A Nanobody Against the Plasmid Replication Protein RepC

The target is the plasmid replication protein RepC from Rhizobium, or possibly one domain of it: MSPGVKPSKPDKPKVEPLKAFSIGVMLKACQQLADYGPGGAVGSWRDLMSAAVVVRSMLGISPSAYQDACEVMGPENAAVAVGCILERANLINSPGVYLRDLTRRAERDQFSLGPVIMALLRNNGGRLLQVV
The starting binder is a nanobody, with residues numbered sequentially along the chain: QVQLVETGGGLVQAGGSLRLSCAASGSTFIILAVGWFRQAPGKEREFVATILKFAGITYYADSVKGRFTISRDNGKNMVYLQMHSLKPEDTAIYYCAASLGFKVSRVSDYDYWGQGTQVTVSS

Backbone model:
Amino acid sequence: MSPGVKPSKPDKPKVEPLKAFSIGVMLKACQQLADYGPGGAVGSWRDLMSAAVVVRSMLGISPSAYQDACEVMGPENAAVAVGCILERANLINSPGVYLRDLTRRAERDQFSLGPVIMALLRNNGGRLLQVV
Amino acid sequence: QVQLVETGGGLVQAGGSLRLSCAASGSTFIILAVGWFRQAPGKEREFVATILKFAGITYYADSVKGRFTISRDNGKNMVYLQMHSLKPEDTAIYYCAASLGFKVSRVSDYDYWGQGTQVTVSS
Repeated sequence: MSPGVKPSKPDKPKVEPLKAFSIGVMLKACQQLADYGPGGAVGSWRDLMSAAVVVRSMLGISPSAYQDACEVMGPENAAVAVGCILERANLINSPGVYLRDLTRRAERDQFSLGPVIMALLRNNGGRLLQVV
Repeated sequence: QVQLVETGGGLVQAGGSLRLSCAASGSTFIILAVGWFRQAPGKEREFVATILKFAGITYYADSVKGRFTISRDNGKNMVYLQMHSLKPEDTAIYYCAASLGFKVSRVSDYDYWGQGTQVTVSS
């Protein structure tokens, strides 16, 4: 029992770092997002963020909801969140309300994109296996 | 899971108008886009117009821009194609199609299809 005990429960980062996932993995999870990048492709995080702005408009997500998400979770994470919403859009009644809820959870350190990304990767693979 | 039924086709003179309707039934909440395609004899099925679920953004083939308008009835799972200034080259079977995604310009982007309705434009 050394005095090196950390102070109370450490605060989690507001946003989980995305560096654990390559852009290629992100595009496999968020397959539809790629078509909305500059020139019809996404080859960089900057391209992914540009695609997310287009997709945000298609989903009817207000500029203020997206700006709030960017401020809270960072522009890369907000763009990925929009891509995740796009992939699940057939299950979501109001994408704008959904993004605001994710943003509130992120402000309270109660949201992580990793599990959402892993679920999307499993579902995309599961779509290929669904017929069995 | 989803059934689509087109109505409103028929014979019309050049310069005339028709309104096509597409009624969707079944698990319609999964649909993210509804579009119209057409197929003239001896040709491949081609894109005409589509409308997206949430923001209602519309896309049109260049050949119909300014003449055709796609719209939807928010409460009734109905999508309409209002066609004006019809030309003989608009003669085709028109198909309603539903997509589970927002990638919407190609036939392969659409998961459910109606049986089609004939539009014939006489000169």
Every structure and every binding outcome described here was computed; none was measured.

The first variant carried the replacement F54V. F54 sits in CDR2, the second of the binder's three variable loops, and in the parent sequence its aromatic ring lay against L59, A89 and P95 of the target, a largely nonpolar surface. The F54V variant was predicted to show weaker binding than the parent sequence, which was therefore kept. The model gave no reliable placement for V54. Valine is nonpolar too, but much smaller, and probably could not fill the space the ring had occupied.

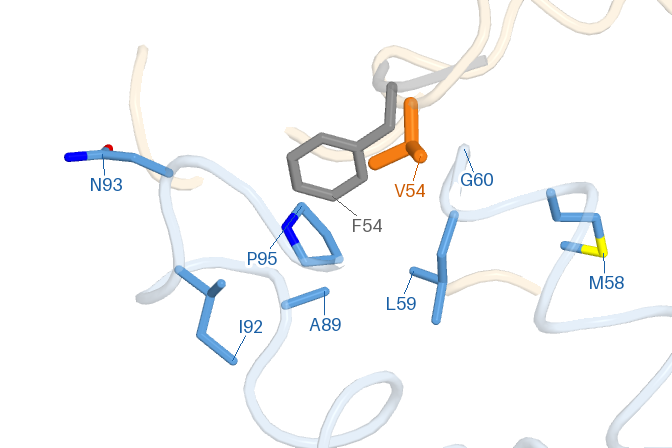
F54V, laid onto the parent's pose, with the old side chain in gray, the new one in orange and target residues including L59, A89 and P95 in blue. Each close-up shows one of several predicted models, with close polar atoms joined by dashes; the text goes by what most predictions agree on, which may be fewer bonds.

The next variant, K103V, changed CDR3, the third variable loop. K103 had lain along D35 of the target and formed a salt bridge with it, its positive charge meeting the aspartate's negative one. The complex formed by the target and the binder bearing K103V was predicted to be looser than with the parent sequence, which stayed in place. No dependable position emerged for V103. Valine has no charge to offer D35, and the loss of that attraction is the likely reason.

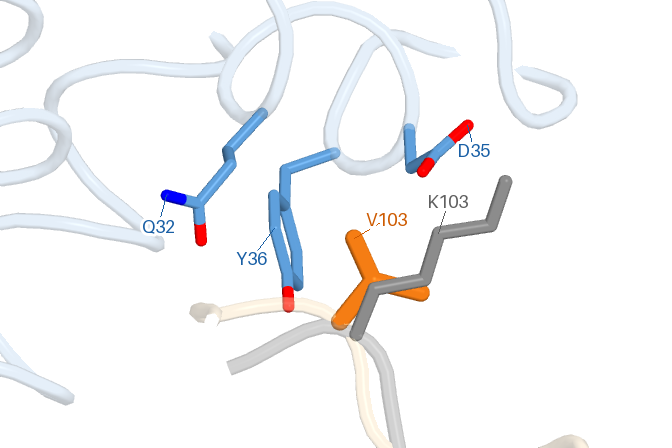
K103V, laid onto the parent's pose, near Q32, D35 and Y36 of the target.

L52F returned to CDR2, where L52 had rested against the target's M58, one nonpolar side chain against another. Judged against the parent sequence, the L52F variant's predicted hold on the target was looser, and the parent was retained. The contacts of F52 could not be read with confidence. Phenylalanine is also nonpolar, so its larger, more rigid ring, rather than its polarity, may have been the difficulty.

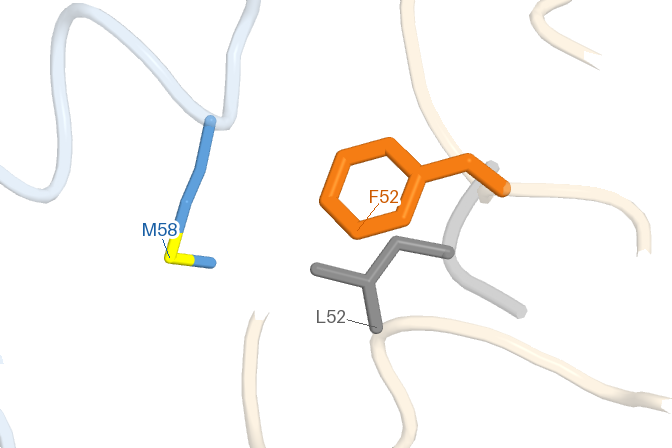
L52F beside M58 of the target.

L32F replaced a residue of CDR1, the first variable loop. L32 had touched A89, a small residue in a loop of the target. The L32F variant was predicted to show weaker binding than the parent sequence, so the parent again went forward unchanged. The prediction left the position of F32 uncertain. A bulky ring may simply have been too large for a place where leucine met alanine.

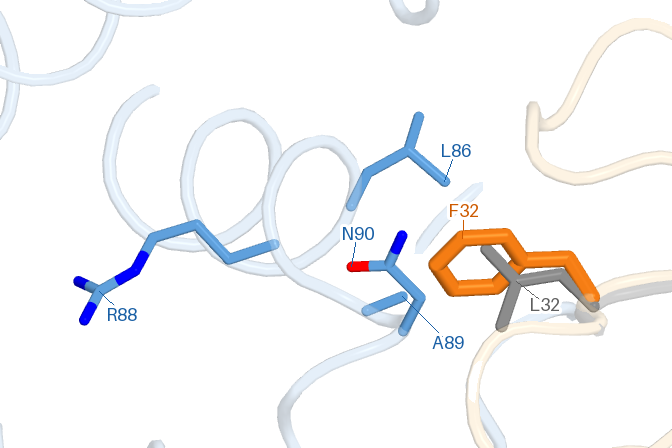
L32F, laid onto the parent's pose, near L86, R88, A89 and N90 of the target.

A55W put the largest natural side chain in place of one of the smallest. A55, in CDR2, had made a modest contact with M58 of the target. The complex formed by the target and the binder bearing A55W was predicted to be looser than with the parent sequence, which was kept. W55 had no trustworthy placement. The probable reason is size: a residue lying close to the target leaves little room for so large a side chain.

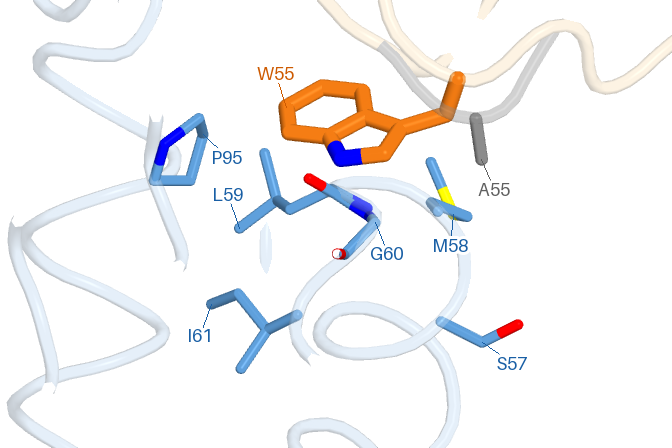
A55W, laid onto the parent's pose, near S57, M58, L59 and P95 of the target.

K103Y tested the salt-bridge position again. As before, K103 of the parent sequence was paired with D35 of the target. Judged against the parent sequence, the K103Y variant's predicted hold on the target was looser, and nothing was carried forward. The model did not settle where Y103 would lie. Tyrosine can form hydrogen bonds, but it is normally uncharged, and that probably made it a poor substitute for lysine opposite an aspartate.

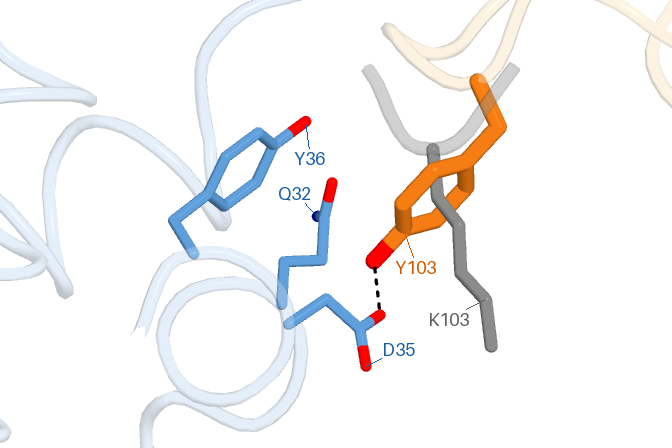
K103Y near Q32, D35 and Y36 of the target.

L32Y brought a second aromatic residue to the CDR1 position that had touched A89 of the target. The L32Y variant was expected to show weaker predicted binding than the parent sequence, which remained the basis for further work. Y32 could not be placed with confidence. Tyrosine is about as bulky as phenylalanine and has a polar hydroxyl as well, so the same problem of size may apply.

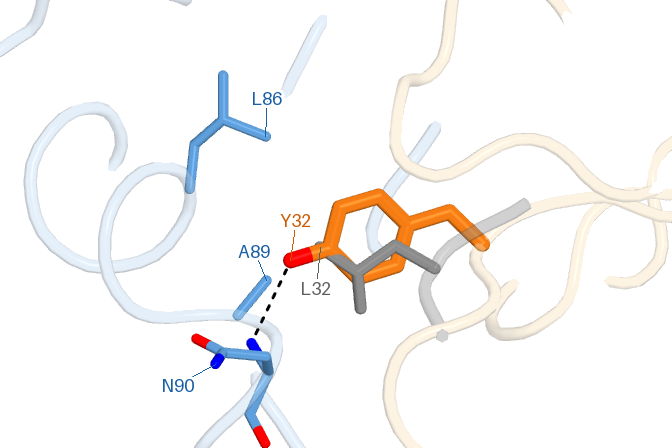
L32Y near L86, A89 and N90 of the target.

L52Q exchanged a nonpolar side chain for a polar one at the CDR2 position facing the target's M58. The complex formed by the target and the binder bearing L52Q was predicted to be tighter than with the parent sequence, and the variant became the new parent. Yet Q52 only grazed M58, where L52 had rested firmly against it. The contacts therefore do not explain the predicted gain.

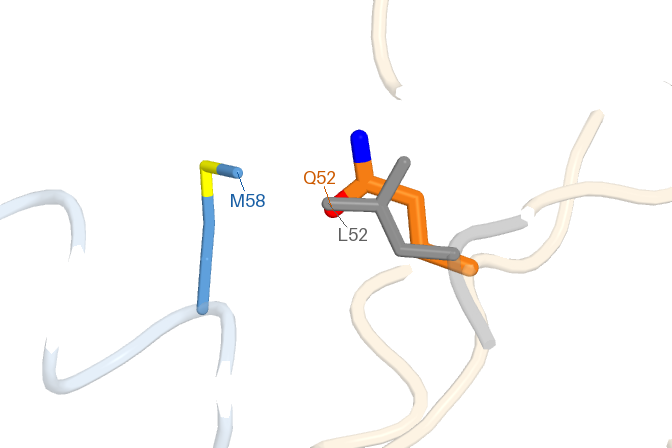
L52Q beside M58 of the target.

K103R, made in the parent now carrying Q52, kept the positive charge while changing the group that bears it. K103 was still joined to the target's D35 by a salt bridge. Judged against the parent sequence, the K103R variant's predicted hold on the target was looser, and the parent stood. No clear position was found for R103. Charge alone was apparently not enough in the prediction; arginine's larger, differently shaped end group may have suited the site less well.

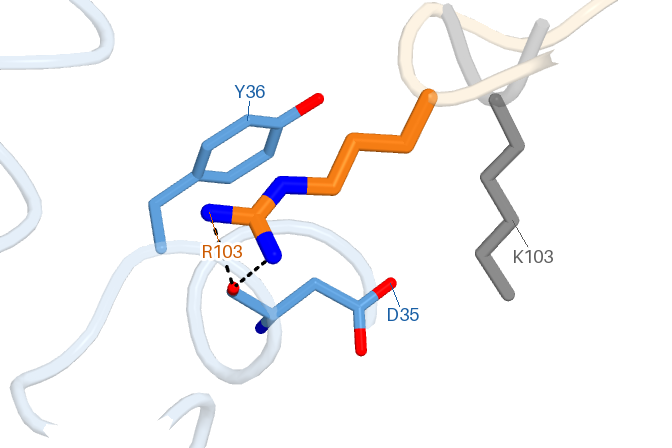
K103R near D35 and Y36 of the target.

F54M replaced the aromatic ring of F54 with a flexible, unbranched side chain. In this parent, F54 lay against L59 and P95 of the target. The F54M variant was predicted to show far weaker binding than the parent sequence, which was kept. The model offered no firm placement for M54. Methionine is nonpolar and fairly long, so the loss of the flat, rigid ring is a likelier cause than any change in polarity.

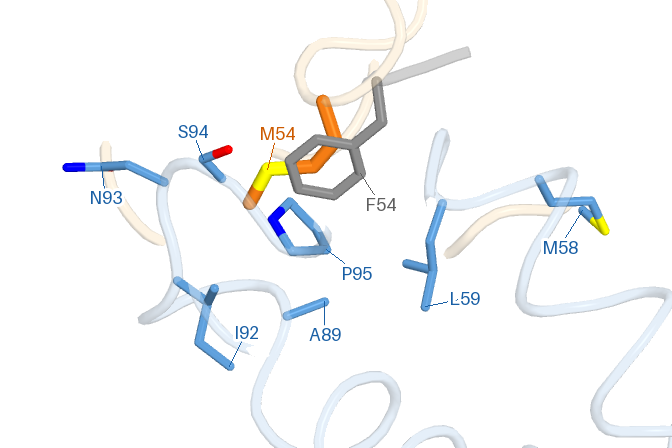
F54M near L59, N93 and P95 of the target.

F54L tried a branched nonpolar side chain at the same place, again in exchange for the ring that met L59 and P95 of the target. The complex formed by the target and the binder bearing F54L was predicted to be much looser than with the parent sequence, which was not altered. The pose of L54 was unresolved. Leucine, too, lacks an aromatic ring and is smaller than phenylalanine, which fits the inference drawn from valine and methionine.

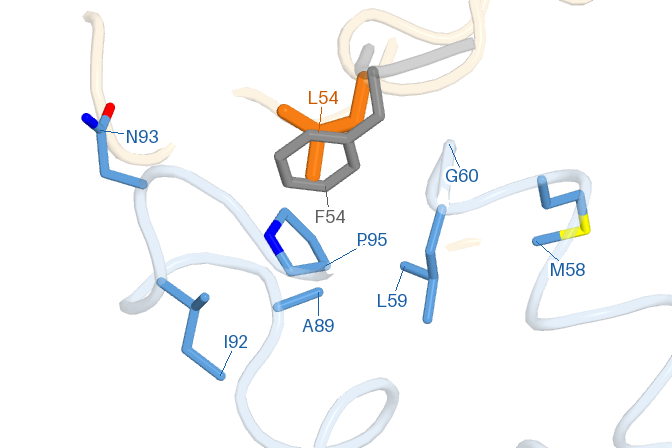
F54L, laid onto the parent's pose, near L59, N93 and P95 of the target.

I30V made a very small change in CDR1, shortening a branched nonpolar side chain by one carbon. I30 had made only a slight contact with N90, in a loop of the target. Judged against the parent sequence, the I30V variant's predicted hold on the target was much firmer, and it became the new parent. V30 now lay against N90 and N93, and its backbone formed a hydrogen bond with the backbone of N90. The slimmer side chain may have allowed this closer approach.

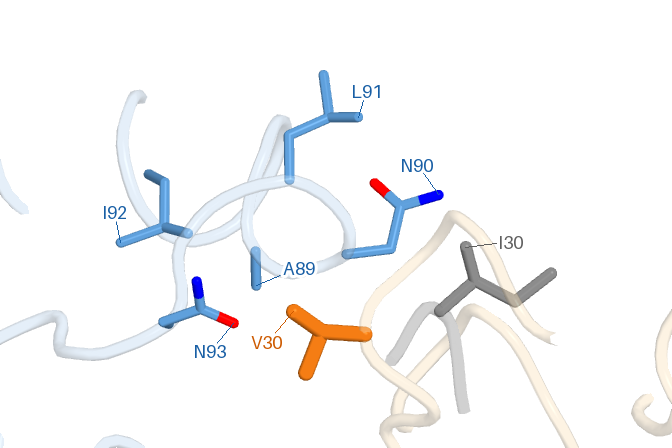
I30V near N90 and N93 of the target.

L100K placed a positive charge in CDR3, where L100 had made only light contact with the target's N90. The L100K variant was predicted to show far weaker binding than the parent sequence, so the parent was retained. K100 touched N90 as lightly as leucine had, but the binder's V30 lost both its backbone hydrogen bond with N90 and its contact with N93. A long, charged side chain may have disturbed this part of the interface.

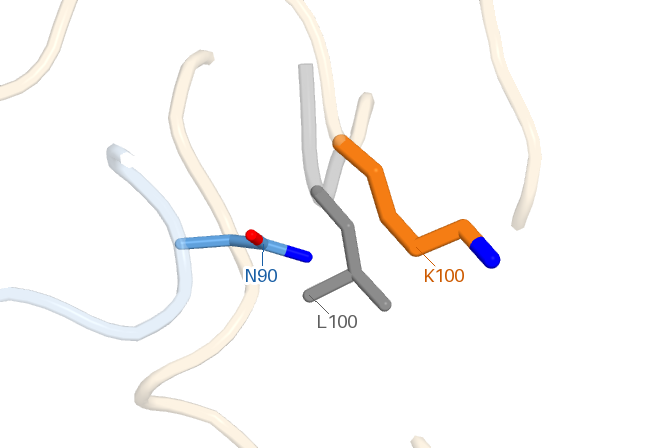
L100K beside N90 of the target.

The next variant combined two CDR3 replacements, F102L and K103R. F102 had lain against M58, L59 and L86 of the target, a nonpolar patch, while K103 had no lasting contact with the target in this parent. The complex formed by the target and the binder bearing F102L and K103R was predicted to be looser than with the parent sequence, which was kept. L102 touched the same three residues, and R103 gained a salt bridge with D35. These contacts do not account for the predicted loss, and it cannot be assigned to either replacement.

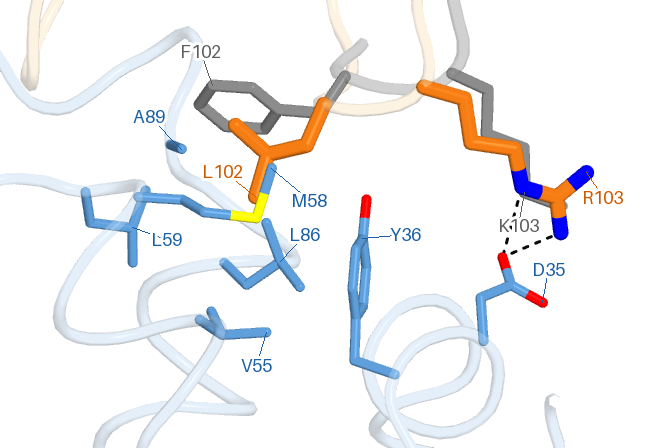
F102L and K103R near D35, M58, L59 and L86 of the target.

Another pair joined Q52L, which restored the leucine of the starting binder, to F102L. Q52 had only grazed the target's M58, and F102 still covered M58, L59 and L86. Judged against the parent sequence, the predicted hold of the variant with Q52L and F102L was firmer, and both replacements were carried forward. L52 rested against M58 again, and L102 kept all three contacts of F102. The backbones of V30 and L100 each gained a hydrogen bond to N90, and F54 reached N93. In exchange, V30 lost N93, L32 lost N90 and I57 lost M58. The added nonpolar contact and hydrogen bonds may have outweighed these losses, but the two replacements cannot be credited separately.

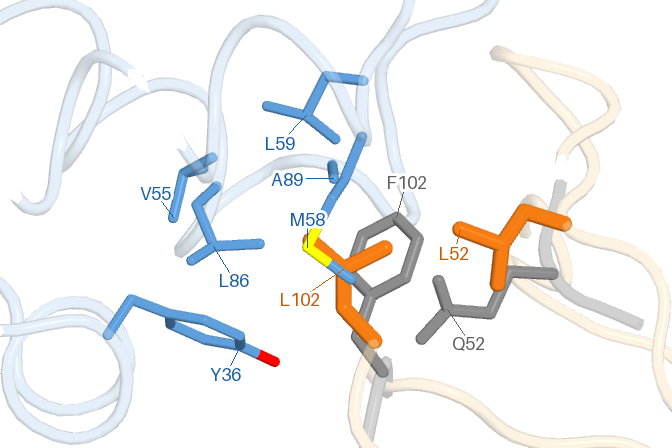
Q52L and F102L near M58, L59 and L86 of the target.

L100K was then made in this new parent, where L100 lay against the target's N90 and its backbone formed a hydrogen bond to that residue. The L100K variant was expected to show far weaker predicted binding than the parent sequence, which was left as it was. K100 only brushed N90 and lost the hydrogen bond. V30 lost its backbone hydrogen bonds with N90, and F54 lost N93. As in the earlier parent, a charged side chain appears to have been poorly tolerated here.

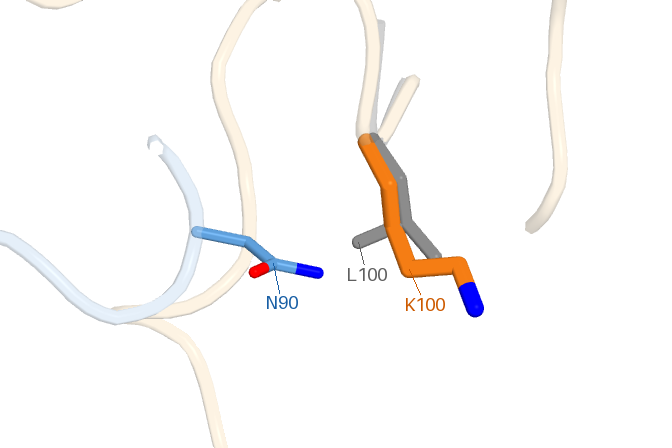
L100K beside N90 of the target.

The best design overall was therefore the variant that had gained Q52L and F102L. It differs from the starting binder only by I30V and F102L, since position 52 is leucine in both, and its predicted binding is far stronger than the starting binder's: QVQLVETGGGLVQAGGSLRLSCAASGSTFVILAVGWFRQAPGKEREFVATILKFAGITYYADSVKGRFTISRDNGKNMVYLQMHSLKPEDTAIYYCAASLGLKVSRVSDYDYWGQGTQVTVSS

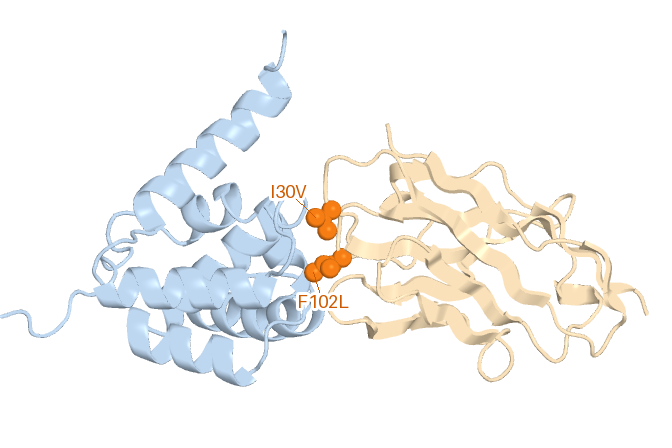
The whole final complex, with the target in pale blue, the binder in pale orange and the side chains that differ from the start, V30 and L102, as orange spheres.

The predictions favor a binder that meets RepC with a mostly nonpolar surface, flanked by one positive charge. At position 54 they favor phenylalanine, lying against L59 and P95 of the target; valine, leucine and methionine all fared worse. At position 103 they favor lysine, close to D35. Losing the charge was unfavorable, but arginine, which keeps it, also fared worse than lysine, so a positive charge by itself is no guarantee. Around N90, the predictions favor a small, branched nonpolar residue at position 30, where valine surpassed isoleucine, and leucine rather than lysine at position 100.

Size matters as well. Leucine at position 32 was preferred to phenylalanine or tyrosine, and alanine at position 55 to tryptophan, the only alternative tried there. Leucine at position 102 can cover M58, L59 and L86 as phenylalanine does, but it was tested only alongside other replacements, once in a variant that fared worse than its parent and once in one that fared better, so its own effect is unknown. Position 52 is also unsettled: phenylalanine was unfavorable, while glutamine and leucine each appeared in a variant predicted to improve on its parent. What the predictions advise against is bulk at positions 32 and 55, loss of the ring at 54, loss of positive charge at 103, and a positive charge at 100.